# Side-chain choices for a minibinder against mouse Cryptochrome-2

The surface covered by this 70-residue helical minibinder is a helix and its neighboring loops and strands in the photolyase/cryptochrome alpha/beta domain of mouse Cryptochrome-2. It consists of a hydrophobic strip bordered by charged side chains.

Target sequence: ASSVHWFRKGLRLHDNPALLAAVRGARCVRCVYILDPWFAASSSVGINRWRFLLQSLEDLDTSLRKLNSRLFVVRGQPADVFPRLFKEWGVTRLTFEYDSEPFGKERDAAIMKMAKEAGVEVVTENSHTL

Starting binder: LSAREHRLLREFAEKLLKYTRRAYRKTGIASHKRYVRQFERILAKSDWAALLRLLNENPELLIIFITYLQ

A model of the two together, with the target as the first chain:
Amino acid sequence: ASSVHWFRKGLRLHDNPALLAAVRGARCVRCVYILDPWFAASSSVGINRWRFLLQSLEDLDTSLRKLNSRLFVVRGQPADVFPRLFKEWGVTRLTFEYDSEPFGKERDAAIMKMAKEAGVEVVTENSHTL
Amino acid sequence: LSAREHRLLREFAEKLLKYTRRAYRKTGIASHKRYVRQFERILAKSDWAALLRLLNENPELLIIFITYLQ
Repeated sequence: ASSVHWFRKGLRLHDNPALLAAVRGARCVRCVYILDPWFAASSSVGINRWRFLLQSLEDLDTSLRKLNSRLFVVRGQPADVFPRLFKEWGVTRLTFEYDSEPFGKERDAAIMKMAKEAGVEVVTENSHTL
Repeated sequence: LSAREHRLLREFAEKLLKYTRRAYRKTGIASHKRYVRQFERILAKSDWAALLRLLNENPELLIIFITYLQ
């Protein structure tokens, strides 16, 4: 399997069942963080949010490098990004942690439908960190 | 801004400059050189409002930082 793990809120390697699902039986695993255009608009709220995000992504990428991997940071809407990645990387599995917020649910449902139509297996797992 | 907040912003801007210089060294891309000069001016003047504007107007900088950390 050629897996992609989509990082959103749970920017960590441990206690991540969705990431374990990405690794299970996979020939290749790539980890992706998508920089949404709306983040740029909302990041107008302050520098501390920029500092926190960058530190989180650096820590995650550093941890991934210790495992001979890396974090791919891609700008765009998920609905535009994933079709390109599915084609370019020959993706067969997409994993991410479940998002219980209403707008996240709608976005995730659209992505799951698109993935299934492209022949990509979707695996989601609930967060353990509430 | 408190003295602590000033120090944190300076350390953050210095880190961003370091990453941007690294990116320019690896790529030679003209926009990376322009970012380097913008961070240098920000640090020289401690112009934190300009720092925030630069980041908000150029969100692709985050991608540059993570892509060229190594």

The strip includes target Ile47, Trp50, Leu54, Leu57 and Val73, with Arg51, Glu58, Asp61, Arg65 and Arg75 along its edges. The starting binder met it with helices 1, 3 and 4. Every binding verdict here comes from a prediction, and the structures too were computed rather than measured. Each candidate was made from, and compared with, the best design so far, called the baseline.

## 1. Phe12→Leu

Phe12→Leu was predicted to weaken binding greatly. In binder helix 1, the phenylalanine had rested against target Ile47, Trp50, Arg51 and Leu54. The leucine variant could not be placed reliably, but a smaller aliphatic side chain probably cannot span that patch as the ring did.

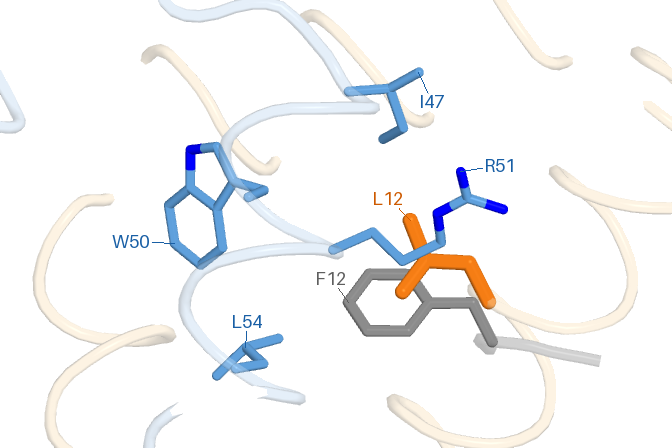
Phe12→Leu beside target Ile47, Trp50, Arg51 and Leu54, with the old side chain gray, the new one orange and target residues blue. Each close-up shows one of several predicted models, with close polar atoms joined by dashes; the text goes by what most predictions agree on, which may be fewer bonds.

## 2. Ile66→Val

The calculation disfavored Ile66→Val. The isoleucine, in helix 4, had touched target Leu54, Leu57 and Val73. Removing a methylene may have cost packing in this background, although there was no dependable pose to confirm it.

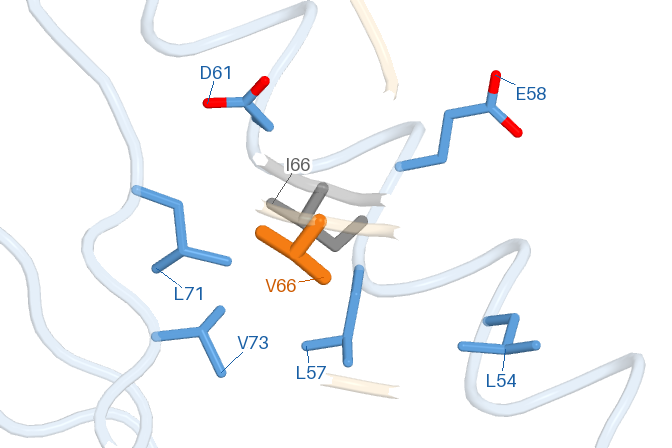
Ile66→Val near target Leu54, Leu57 and Val73.

## 3. Leu52→Glu

Leu52→Glu left predicted binding about the same and was not kept. The glutamate preserved this helix 3 position's packing against target Gly46 and Ile47 and added a hydrogen bond to the Ile47 backbone. Other contacts shifted, and losses such as the salt bridge from binder Glu60 to target Arg75 may have offset the gains.

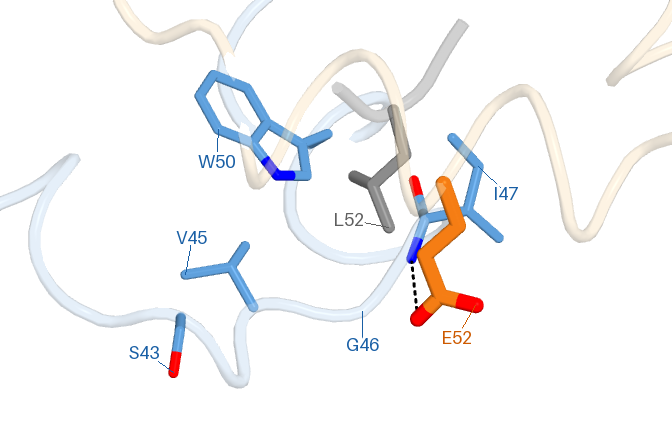
Leu52→Glu beside target Val45, Gly46 and Ile47.

## 4. Lys15→Tyr + Leu52→Glu

Lys15→Tyr + Leu52→Glu was strongly disfavored by the calculation, and the binder's placement became uncertain. Since Leu52→Glu alone had been neutral, suspicion falls on the tyrosine. Binder Lys15, in helix 1, had formed a salt bridge with target Glu58, which an uncharged ring cannot replace.

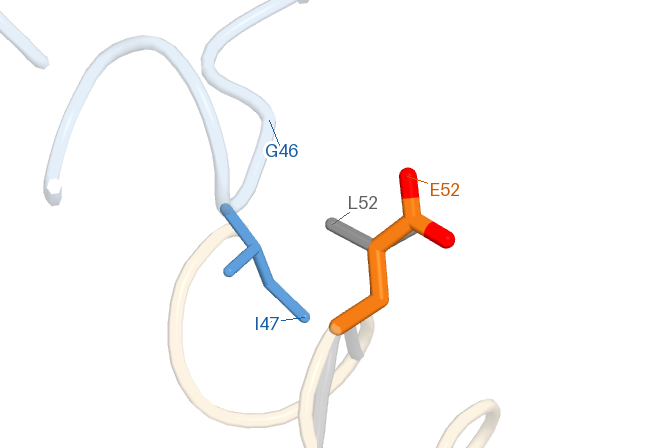
Leu52→Glu near target Gly46 and Ile47, with the old binder superimposed on the new pose.

## 5. Leu51→Met + Gln70→Trp

Predicted binding hardly moved with Leu51→Met + Gln70→Trp, so the baseline stayed. In helix 3, methionine only grazed target Ile47, where leucine had packed. The terminal tryptophan kept glutamine's contact with target Arg65 and added a hydrogen bond to Asp61. The effects may have canceled, or both may have been small.

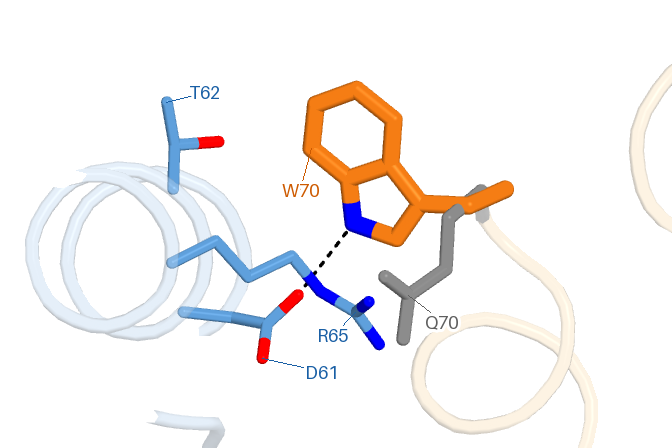
Gln70→Trp beside target Asp61, Thr62 and Arg65.

## 6. Leu9→Asn + Ile66→Val

Leu9→Asn + Ile66→Val was predicted to strengthen binding greatly, and both edits entered the baseline. Asparagine in helix 1 touched target Ile47, as leucine had. Valine kept target Leu57 and Val73 but lost Leu54, while binder Phe65 gained contact with target Glu58.

The valine alone had been disfavored, so the comparison with candidate 2 credits Leu9→Asn, at least when valine is present. The contacts do not explain so large a gain.

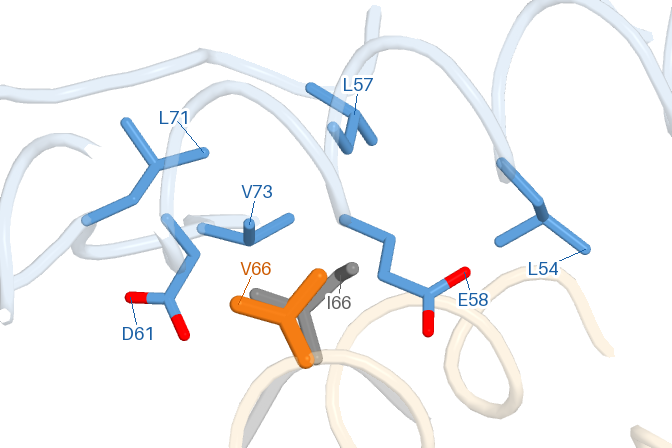
Ile66→Val among target Leu54, Leu57, Glu58 and Val73.

## 7. Leu62→Ala

The calculation favored Leu62→Ala, which was carried forward. From helix 4, leucine had pressed against target Leu35, Trp50, Leu53 and Leu54, whereas alanine merely brushed Leu35, Trp50 and Leu54. Reduced contact is no obvious benefit, but the small, helix-friendly residue may have let its neighbors settle better.

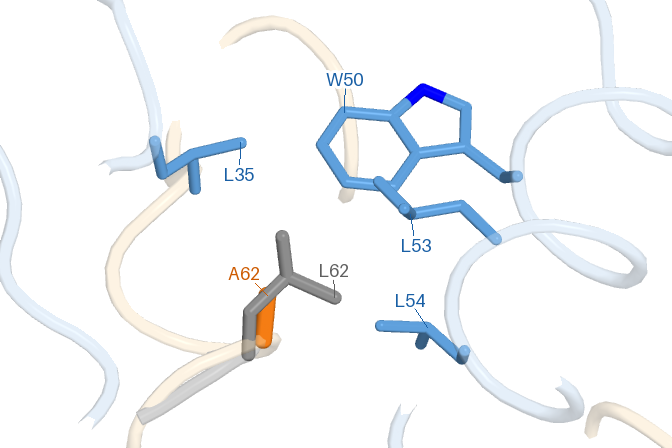
Leu62→Ala facing target Leu35, Trp50, Leu53 and Leu54.

## 8. Leu55→Tyr

Leu55→Tyr brought a large drop in predicted binding. The helix 3 leucine had lain against target Trp50, and no trustworthy pose emerged with tyrosine. A longer, rigid side chain with a polar tip may fit poorly beside that indole.

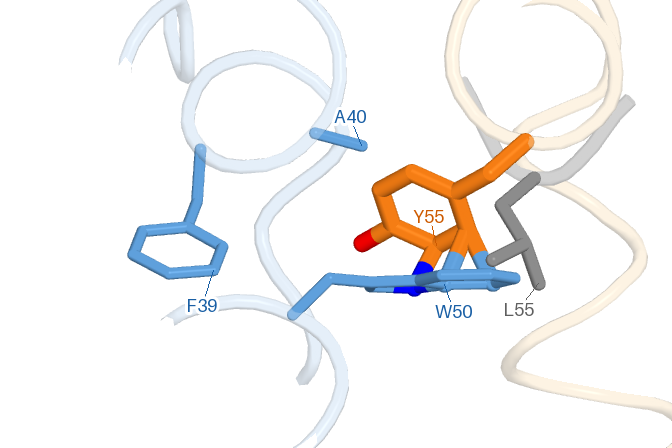
Leu55→Tyr near target Phe39, Ala40 and Trp50.

## 9. Leu8→Glu

The calculation was indifferent to Leu8→Glu, and leucine stayed. Both side chains reached from helix 1 to target Arg51, and glutamate added a salt bridge with it. Charge pairs at an interface's edge often barely repay the cost of shedding water, which may apply here.

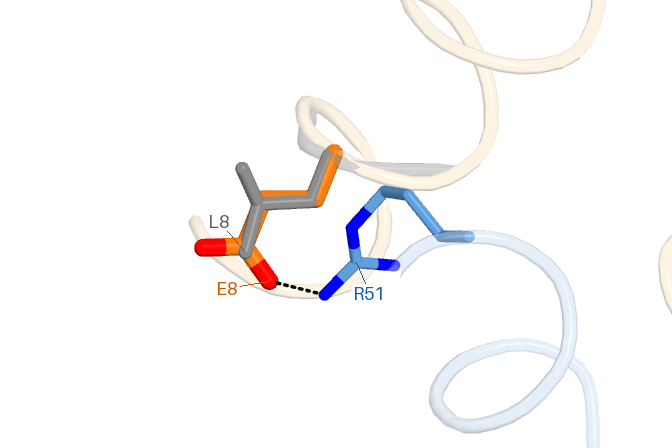
Leu8→Glu beside target Arg51.

## 10. Ile63→Phe

Ile63→Phe was predicted to weaken binding. This helix 4 position touched target Val73 and Arg75 before and after. Binder Val66 lost contact with target Asp61, although polar contacts to target Glu58 and Arg75 appeared elsewhere. The ring may have nudged the helix, but the contacts give no clear cause.

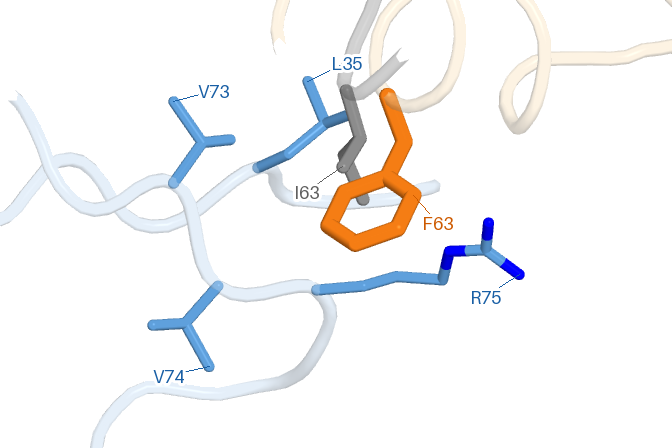
Ile63→Phe near target Leu35, Val73 and Arg75.

## 11. Tyr19→His + Phe65→Trp

Tyr19→His + Phe65→Trp made no appreciable difference to predicted binding, and neither edit was kept. Histidine in helix 1 gave up tyrosine's faint contact with target Glu58. Tryptophan in helix 4 retained the packing against target Leu54 and Glu58 and added a hydrogen bond to the Leu54 backbone, suggesting room for either aromatic ring.

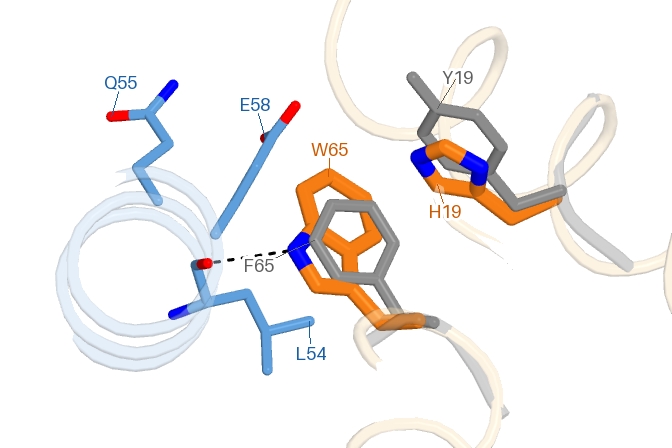
Tyr19→His and Phe65→Trp around target Leu54, Gln55 and Glu58.

## 12. Leu8→Tyr

Leu8→Tyr was neither favored nor disfavored by the calculation, so the baseline held. Tyrosine leaned on target Arg51 just as leucine had. Together with the glutamate result, this suggests a position tolerant of quite different chemistry.

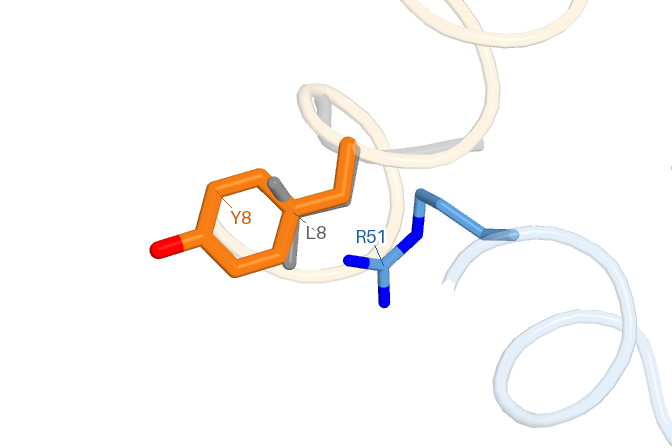
Leu8→Tyr beside target Arg51.

## 13. Asn56→Trp

Predicted binding weakened with Asn56→Trp. The helix 3 asparagine had hydrogen-bonded to target Trp50. Its replacement instead packed against target Ala40 and Trp50 and bonded to the Val45 backbone, while binder Ile63 lost target Val73 and Arg75. The new contacts apparently did not make up for the original hydrogen bond and helix 4 packing.

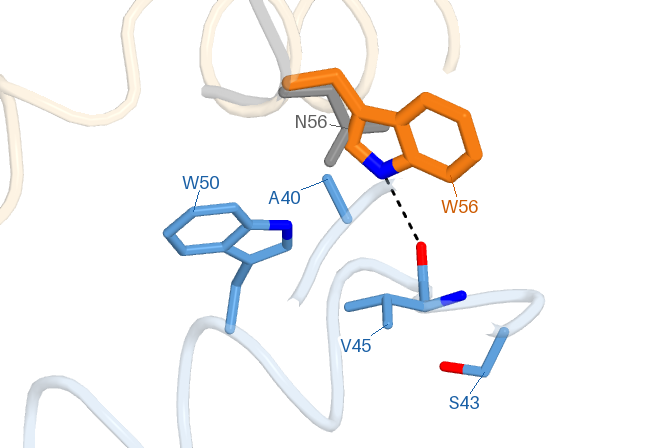
Asn56→Trp among target Ala40, Ser43, Val45 and Trp50.

## 14. Leu51→Phe

Leu51→Phe was predicted to strengthen binding and joined the baseline. The position still packed against target Ile47, and binder Leu16 gained contact with target Leu54. A broad, rigid ring plausibly covers Ile47 better than leucine or the flexible methionine of candidate 5.

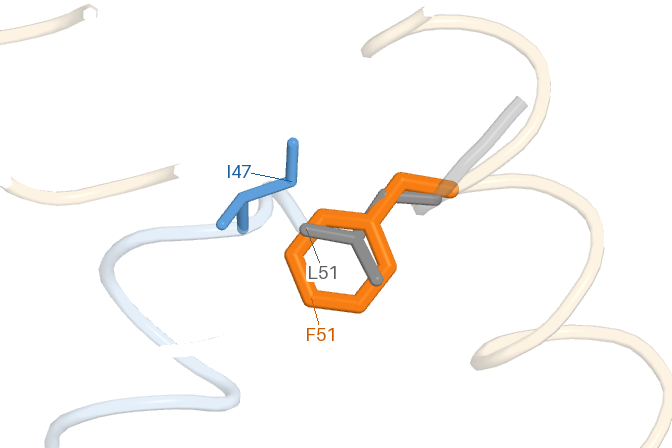
Leu51→Phe beside target Ile47.

## 15. Leu69→Ser

Leu69→Ser was favored by the calculation and retained. In the binder's terminal loop, leucine had lain against target Glu58 and Asp61, while serine touched only Glu58. Binder Tyr19 regained its hydrogen bond and packing with target Glu58, and binder Leu16 lost target Leu54. A small polar residue probably suits this acidic edge better than a hydrophobic one.

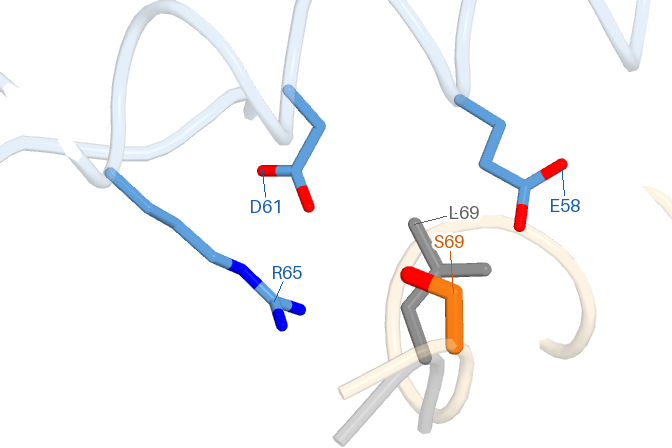
Leu69→Ser near target Glu58, Asp61 and Arg65.

## 16. Leu55→Val + Asn56→Val

Leu55→Val + Asn56→Val was predicted to weaken binding sharply. Both valines touched target Trp50, but the asparagine's hydrogen bond was gone, and binder Asn9 and Tyr19 lost packing against target Ile47 and Glu58, respectively. Adjacent beta-branched residues may also have strained helix 3. Neither edit was tried alone, so the blame cannot be divided.

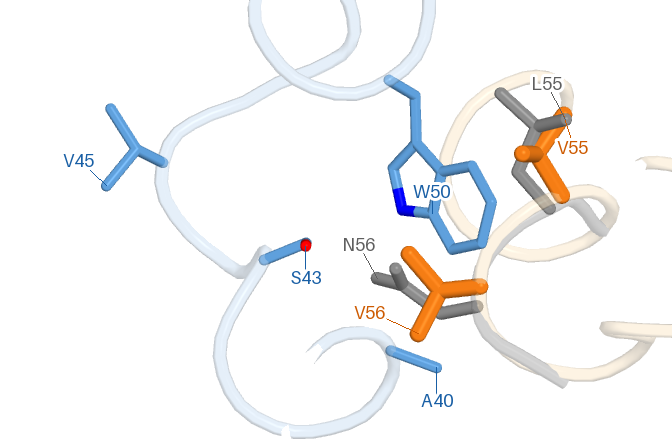
Leu55→Val and Asn56→Val near target Ala40, Val45 and Trp50.

## The best design and what the target wants

Candidate 15 was the best overall, with far stronger predicted binding than the start. It carried Leu9→Asn + Leu51→Phe + Leu62→Ala + Ile66→Val + Leu69→Ser, and its interface was modeled with confidence.

Final binder: LSAREHRLNREFAEKLLKYTRRAYRKTGIASHKRYVRQFERILAKSDWAAFLRLLNENPELAIIFVTYSQ

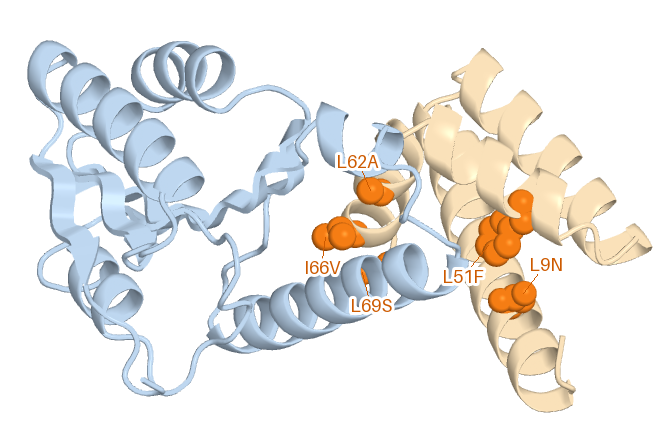
The final complex, with the target pale blue, the binder pale orange and side chains that differ from the start as orange spheres.

Over the hydrophobic strip, the predictions favored aromatic rings at binder position 12, spanning target Ile47 to Leu54, and at position 51, against Ile47. Target Trp50 was best served by packing from binder Leu55 and a hydrogen bond from binder Asn56. In helix 4, they preferred a small alanine at 62 and isoleucine at 63, with valine at 66 favored only alongside asparagine at 9.

Around target Glu58, the favored arrangement was a positive charge at binder position 15 and a small polar residue at 69, with binder Tyr19 and Phe65 also in contact. The calculations argued against shrinking position 12, placing bulky aromatics at 15, 55, 56 or 63, or pairing valines at 55 and 56. Extra polar bonds from positions 8, 52, 65 and 70 came with no net predicted gain in the candidates that made them.